Designing a minibinder against bacterial archease

A phenylalanine on one of the helices of bacterial archease lay at the heart of this site, with a tyrosine further along the helix and acidic residues around the margins. The binder was a small protein of 74 residues. All structures were computed, and each effect on binding was judged from a model's assessment of the interface, without experiment.

Target sequence: MKVEEIRYEVIEHTADFAFEIQAPDFRQLLRLAVLAVVDAGWGLETIEPGHSSHKFTVPAQDREMAIFLALSEALYLIDALELIPGAVKIQSAIGDGLDIQFDCDQLDLERHSHRMAFKAVTLHGLQVDETEDGLKATILMDI

Starting binder sequence: MSFFPRFFKEGGKMKIRMKFDDGSELLIPLDKMSKEEIKKKIDKFLEENKEKLGKFAEEIKKYSFERVDEHFNQ

Predicted structure:
């Protein structure tokens, strides 16, 4: 089975880590934002999704809000429930939202490498910009 | 102007921390309070810091209350 490769840039700033992610549309941007945080923190190559599935909905009207809520949910699963997302699926919700599904591995310190511990998503600095080729997100994480 | 909401387990016990760069902080151990007391503290803290949160205030409150409900429904 082919491991999905993702591209992002880590931009270090003071005591926080910043991520810059580019994608052709918002659904890919949101999906890649989650996967980049997981890769930077744990390493996607060690994560075998299929233990559990977690579904939730975010409002779709504000791009920064949607990313903030999705990343906060990922950190909640990891820190509180010991579930680590390894795949992300997104569909239009009935109404004005996006239905998000995280397919998760059970956190196992013998299999999963610690790369970096992110504590929270920082509201300031979280920004989505339009580019010639799609969208760009700048994301700040507290460490 | 940064805000850091965190829901986490420490020593097997759930906690909520909400922190701003200016040192404003809420820390709640979920095993020591009722669901209603927790929501009241969160609501008060978010209202006191409403201007800092801007457009995120209502969604952070909604999200936080959902996580509290989930904890007590487990």
């Amino acid at each position: 089975m082919k491991v999905e490769e993702i591209r992002y840039e880590v931009i270090e700033h003071t005591a926080d880590f910043a991520f810059e992610i580019q994608a052709p549309d918002f659904r890919q941007l949101l999906r890649l934002a989650v996967l980049a945080v997981v890769d930077a923190g744990w390493g996607l190559e060690t994560i075998e999704p299929g233990h559990s599935s977690h579904k939730f909905t975010v409002p779709a009207q504000d791009r920064e809000m949607a990313i903030f809520l999705a990343l906060s949910e990922a950190l909640y699963l990891i820190d509180a429930l010991e579930l680590i997302p390894g795949a992300v699926k997104i569909q239009s919700a009935i109404g004005d939202g996006l239905d998000i599904q995280f397919d998760c591995d059970q956190l196992d310190l013998e299999r999963h490498s610690h790369r970096m511990a992110f504590k929270a998503v920082t509201l300031h600095g979280l920004q989505v910009d339009e580019t010639e080729d799609g969208l760009k997100a700048t994301i700040l994480m507290d460490i | 102007m940064s805000f850091f909401p965190r829901f986490f387990k420490e020593g097997g016990k759930m906690k909520i921390r909400m922190k701003f760069d200016d040192g404003s902080e809420l820390l709640i151990p979920l095993d020591k309070m009722s669901k209603e007391e927790i929501k009241k503290k969160i609501d008060k803290f978010l209202e006191e810091n409403k201007e800092k949160l801007g457009k995120f205030a209502e969604e952070i409150k909604k999200y936080s209350f959902e996580r509290v409900d989930e904890h007590f429904n487990q």

The starting design met the target mainly through its first strand and second helix. Binder Pro5, Phe56 and Ile60 gathered around target Phe68, while binder Phe7 and Arg67 lay against target Tyr76. Each variant was made from, and compared with, the best design up to that point, called the baseline. Replacements always refer to the binder.

The combination of Phe8Met, Glu59Gln, Tyr63Asp and Arg67Asn was strongly disfavored by the calculation. The variant could not be placed reliably on the target. In the baseline's second helix, Tyr63 had rested on target Leu69, Ser72 and Glu73, and Arg67 had formed a salt bridge with that glutamate. Removing a ring and a positive charge while bringing an acid near Glu73 was a plausible cause, though no replacement was tested alone.

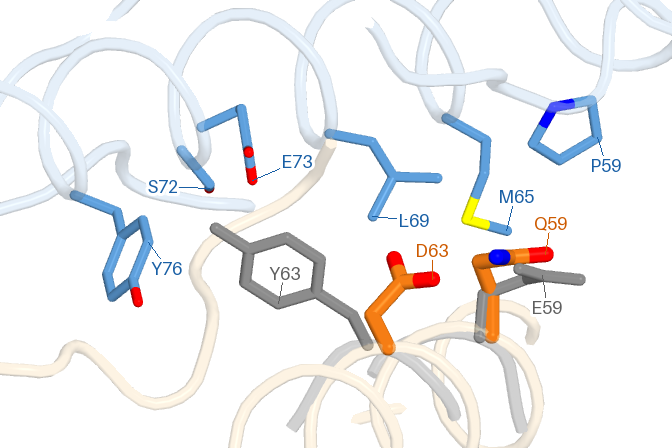
Tyr63Asp and Glu59Gln laid onto the earlier design's pose near target Met65, Leu69 and Glu73, with old side chains gray, new ones orange and target residues blue. Here and below, any dashes link polar atoms that lie close in one sampled model; the discussion ignores those that don't recur across predictions.

Met1Tyr, Arg6Glu and Gln74Ile together were predicted to weaken binding. On the first strand, Arg6 had paired with target Asp79, whereas Glu6 lay against target Lys119 and may have been repelled by the aspartate. Tyr1 only grazed target His124, to which Met1 had made a backbone hydrogen bond. Position 74 stayed off the interface.

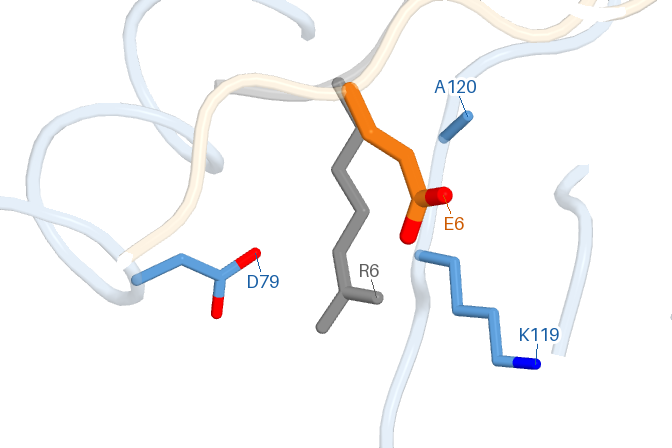
Arg6Glu beside target Asp79, Lys119 and Ala120.

The calculation favored Ile60Trp, which became the baseline. From the second helix, isoleucine had reached only target Phe68, but tryptophan also covered Leu69 and Ser72. Burying more of this largely nonpolar surface apparently outweighed the loss of the Met1 hydrogen bond and of a salt bridge from binder Lys55 to target Glu64.

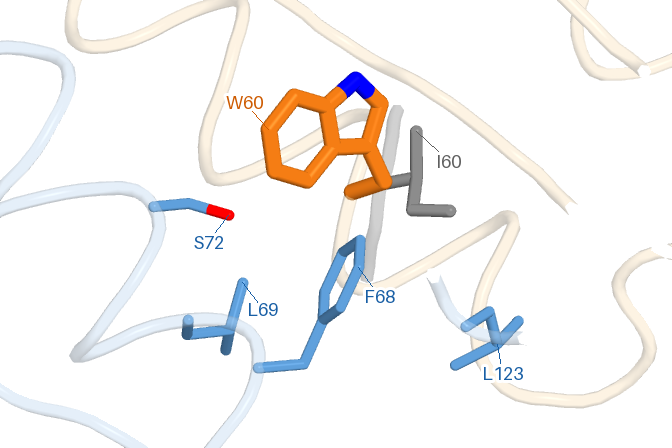
Ile60Trp with target Phe68, Leu69, Ser72 and Leu123.

A variant carrying Lys55Asn, Glu59Gly, Tyr63Phe and Glu70Leu was disfavored. The baseline's Lys55, in the loop before the second helix, had a salt bridge to target Asp62 that asparagine could not keep. Gly59 gave up most of the packing on target Pro59 and Met65. Phe63 kept its neighbors but lost the hydrogen bonds to target Ser72 and Glu73, and Leu70 lost the one to Tyr76. Any of these losses could have contributed.

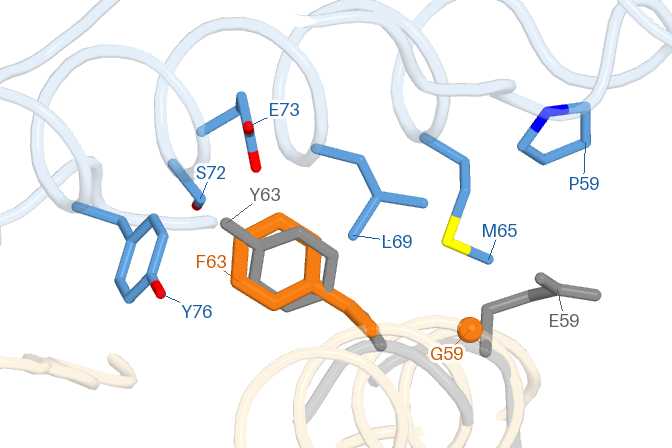
Tyr63Phe and Glu59Gly near target Pro59, Met65, Ser72 and Glu73.

Pro5Gly, Met14Trp, Leu53Phe and Phe56Leu were predicted to weaken binding severely, and no dependable complex emerged. Pro5 and Phe56 had both touched target Phe68, so shrinking them probably uncovered it. Met14, on the second strand by target Ala80, and Leu53, on the first helix near target Leu123, both grew bulkier and may have caused crowding.

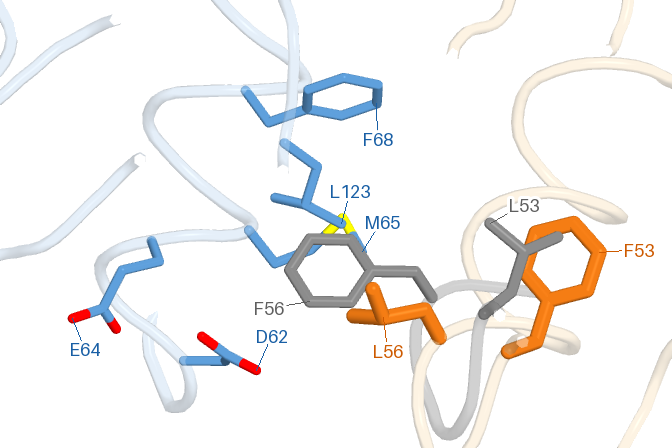
Phe56Leu and Leu53Phe near target Met65, Phe68 and Leu123.

With Phe56Met, Glu59Tyr and Trp60Tyr, all in the second helix, predicted binding weakened. Met56 still touched target Met65, Phe68 and Leu123, and Tyr59 still lay on target Pro59 and Met65. The clearest difference was that Tyr60 reached only Phe68, leaving Leu69 and Ser72, although its share of the decline could not be separated.

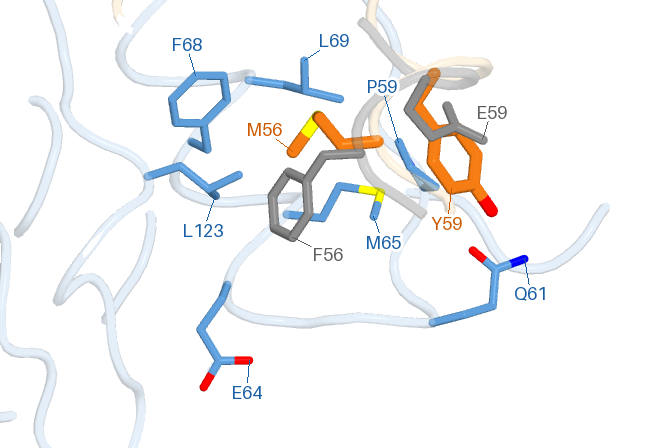
Phe56Met and Glu59Tyr near target Pro59, Met65, Phe68 and Leu123.

Glu59Lys on its own was disfavored by the calculation. Lysine lay against target Pro59 and Met65 just as glutamate had, so the contacts did not explain the result. The charge reversal may have mattered within the binder, whose neighboring helix turns were already rich in lysine.

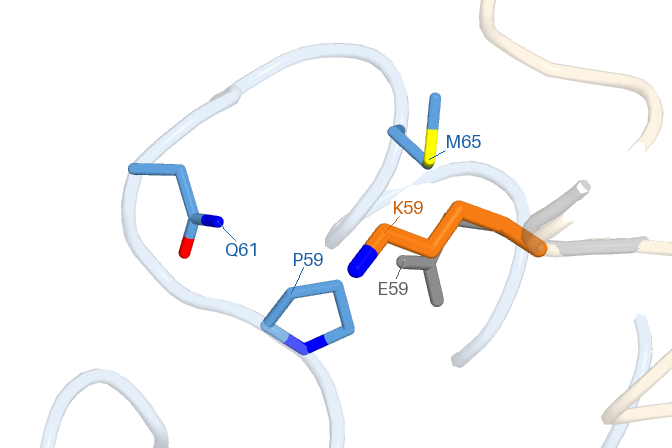
Glu59Lys beside target Pro59, Gln61 and Met65.

The calculation heavily disfavored the set Phe7Met, Leu53Gln, Glu59His and Arg67Met, and found no convincing placement for it. Phe7 and Arg67 had both flanked target Tyr76. Methionines could supply neither the ring of the first nor the charge that paired the second with target Glu73. The variant also disturbed position 59 and made position 53 polar, so the cause remained open.

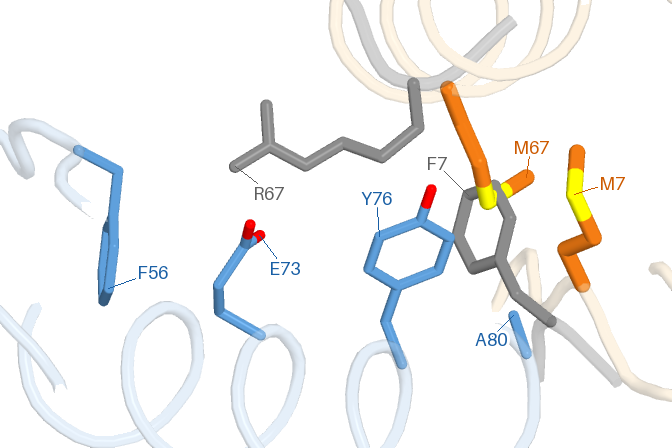
Phe7Met and Arg67Met near target Glu73, Tyr76 and Ala80.

Pro5Met, Trp60Ile and Tyr63Trp were together predicted to strengthen binding, and all were carried into a new baseline. Trp63 covered target Leu69 and Ser72, extended to Tyr76 and hydrogen-bonded to Glu73, though tyrosine's bonds to the target backbone were gone. Ile60 again touched only target Phe68, as did Met5, and binder Met1 regained its bond to target His124. A tryptophan at 63 may have made one at 60 unnecessary, since both reached Leu69 and Ser72, but the gain belonged to the group.

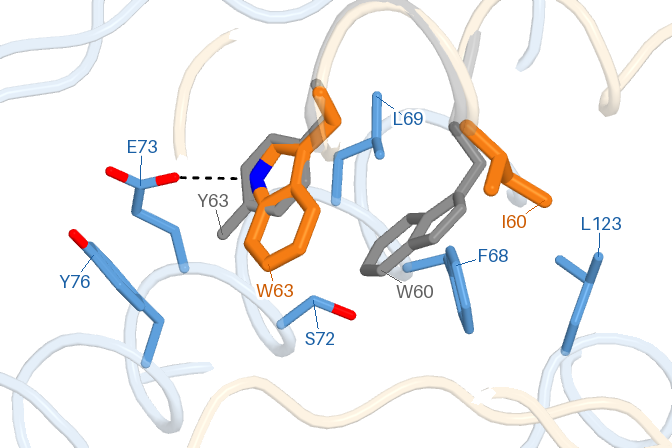
Tyr63Trp and Trp60Ile along target Phe68, Leu69, Ser72, Glu73 and Tyr76.

Combining Ser2Val, Arg6His, Glu51Asp and Trp63Phe caused a large fall in predicted binding. Phe63 neither reached target Tyr76 nor hydrogen-bonded to Glu73, having a smaller ring and no donor. His6 made a hydrogen bond to target Asp79 in place of a salt bridge, and backbone bonds from binder Met1 and Lys9 disappeared. Val2 settled against target Thr122 and His124, while position 51 stayed clear of the target.

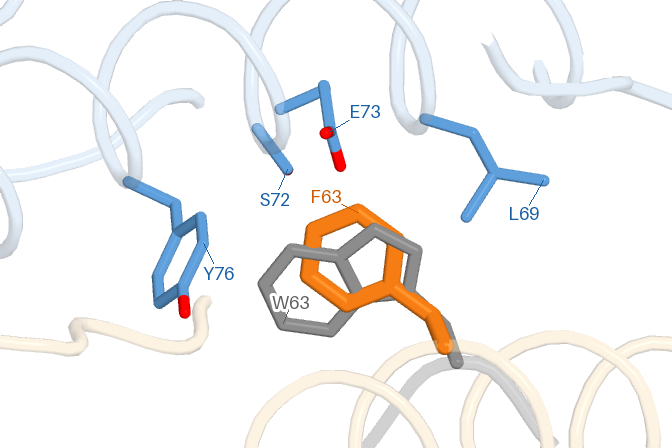
Trp63Phe with target Leu69, Ser72, Glu73 and Tyr76.

The single replacement Met5Glu was strongly disfavored. Methionine had lain against target Phe68, whereas glutamate left that ring and only brushed Ala120. The backbone hydrogen bond between binder Lys9 and target Asp79 was lost too. A carboxylate is costly to bury against an aromatic face, and that mismatch probably unsettled the first strand.

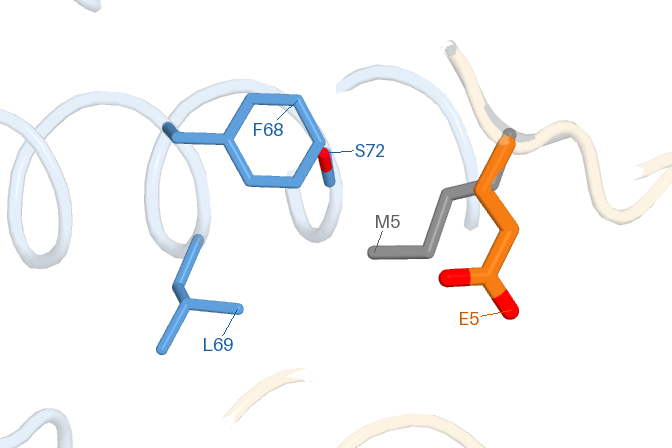
Met5Glu near target Phe68, Leu69 and Ser72.

Phe7Trp left predicted binding essentially unchanged and was not kept. The larger ring added target Ala80 to its contact with Tyr76, and binder Lys9 gained a salt bridge to target Glu82. However, binder Arg6 lost its bonds to target Asp79 and Lys119, and Lys9 its backbone bond to Asp79. Gains and losses seemed to cancel.

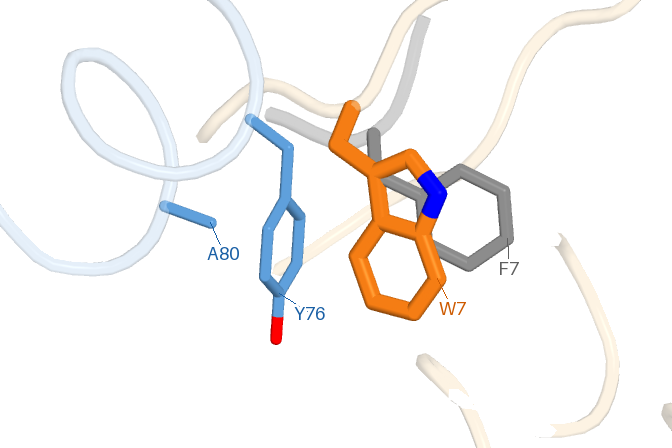
Phe7Trp beside target Tyr76 and Ala80.

Lys41Glu made no appreciable difference to the calculation, and the baseline stood. This first-helix position had no lasting contact with the target in either form, which probably explained why its charge could be reversed.

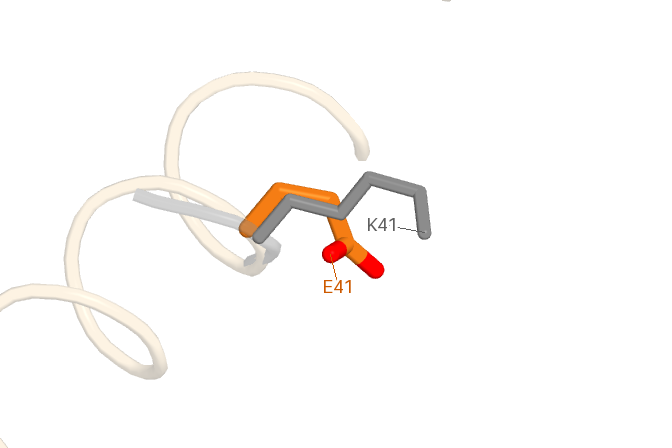
Lys41Glu, with no target residue close enough to be drawn.

Arg6His, Phe20Leu and Glu51Asp were jointly disfavored. His6 kept the hydrogen bond to the backbone of target Lys119, but it left Ala120 and exchanged the Asp79 salt bridge for a hydrogen bond. Positions 20 and 51 lay away from the target, although a smaller residue at 20, on the second strand, could have loosened the binder's own core.

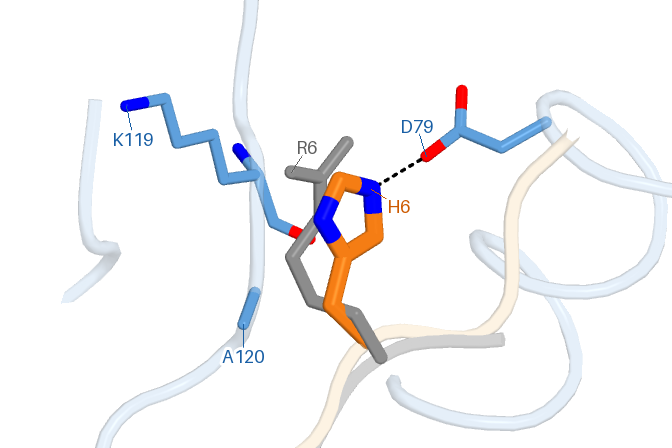
Arg6His with target Asp79, Lys119 and Ala120.

Weaker binding was also predicted for Phe3His, Lys19His and Ile60Leu. On the first strand, Phe3 had touched target Phe68 and Leu123 and paired its backbone with the latter. The more polar His3 lay against Leu123 and His124, without that pairing or the Phe68 contact, and binder Met5 also left Phe68. Leu60 still touched the ring, and position 19 made no contact. Reduced cover over Phe68 was a likely explanation.

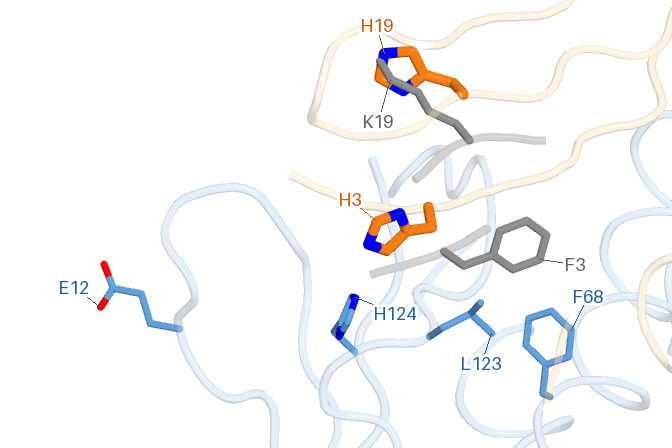
Phe3His and Lys19His, shown with target Glu12, Phe68, Leu123 and His124.

The calculation was indifferent to Lys9Leu, so it was not adopted. Leucine preserved the backbone hydrogen bond to target Asp79 and added packing on Ala80 and Glu82. Nonpolar contact at this edge of the site evidently offered little.

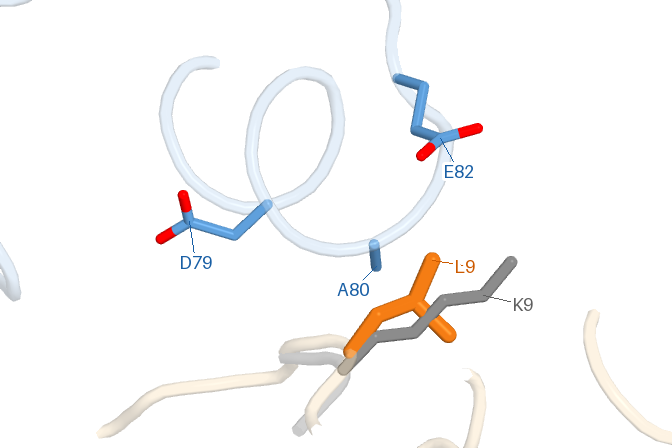
Lys9Leu beside target Asp79, Ala80 and Glu82.

Arg6His, Phe7Trp, Lys41Glu and Ser64Gln in combination were favored by the calculation and carried forward. Trp7 spanned target Tyr76 and Ala80, and binder Lys9 traded its backbone bond to target Asp79 for a salt bridge with Glu82. His6 kept only its packing on target Lys119, while positions 41 and 64 made no steady contact. Phe7Trp and Lys41Glu had each been neutral alone, and Arg6His had appeared only in disfavored groups. Since Trp7 had already cost Arg6 its bonds, histidine may have had little left to lose, but the contacts did not identify the source of the gain.

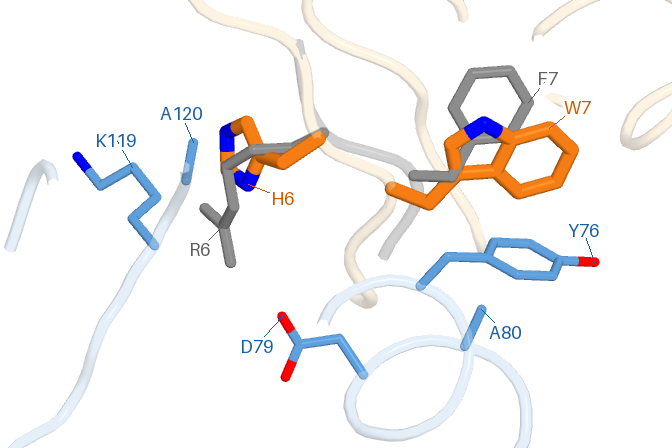
Arg6His and Phe7Trp near target Tyr76, Asp79, Ala80 and Lys119.

That variant was the best overall, with a confidently modelled interface and much stronger predicted binding than the start. It differed from the starting binder by Pro5Met, Arg6His, Phe7Trp, Lys41Glu, Tyr63Trp and Ser64Gln.

Final binder sequence: MSFFMHWFKEGGKMKIRMKFDDGSELLIPLDKMSKEEIKKEIDKFLEENKEKLGKFAEEIKKWQFERVDEHFNQ

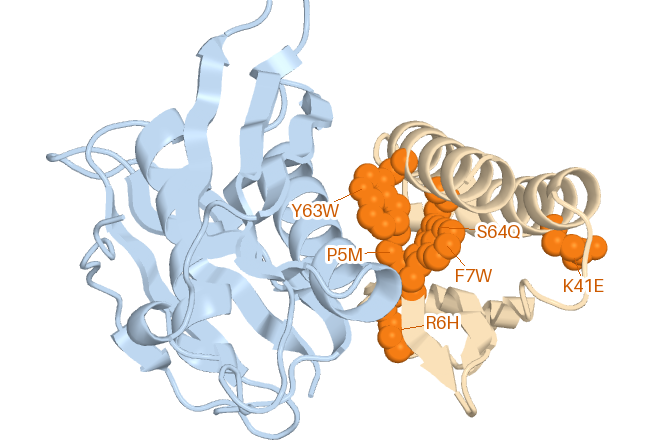
The final complex, with the target pale blue, the binder pale orange and side chains that differ from the start as orange spheres.

The predictions favored nonpolar cover over target Phe68, Leu123 and Met65, supplied by binder Phe3, Met5, Phe56 and Ile60. They also favored a large ring over target Leu69 and Ser72. Tryptophan at binder position 60 helped on its own, while the best design placed it at 63, where it also reached target Tyr76 and hydrogen-bonded to Glu73. Favored designs all kept an aromatic residue at binder position 7 against target Tyr76, along with binder Arg67 paired with target Glu73, Lys55 beside target Asp62, and Glu59 on target Met65.

The clearest things to avoid, according to the calculation, were glutamate at binder position 5 and lysine at 59. Phenylalanine or aspartate at 63, and the removal of Phe3, Phe56 or Arg67, were disfavored only in combinations. Binder positions 9 and 41 tolerated the replacements tried, and the preference at position 6 appeared to depend on what else had changed.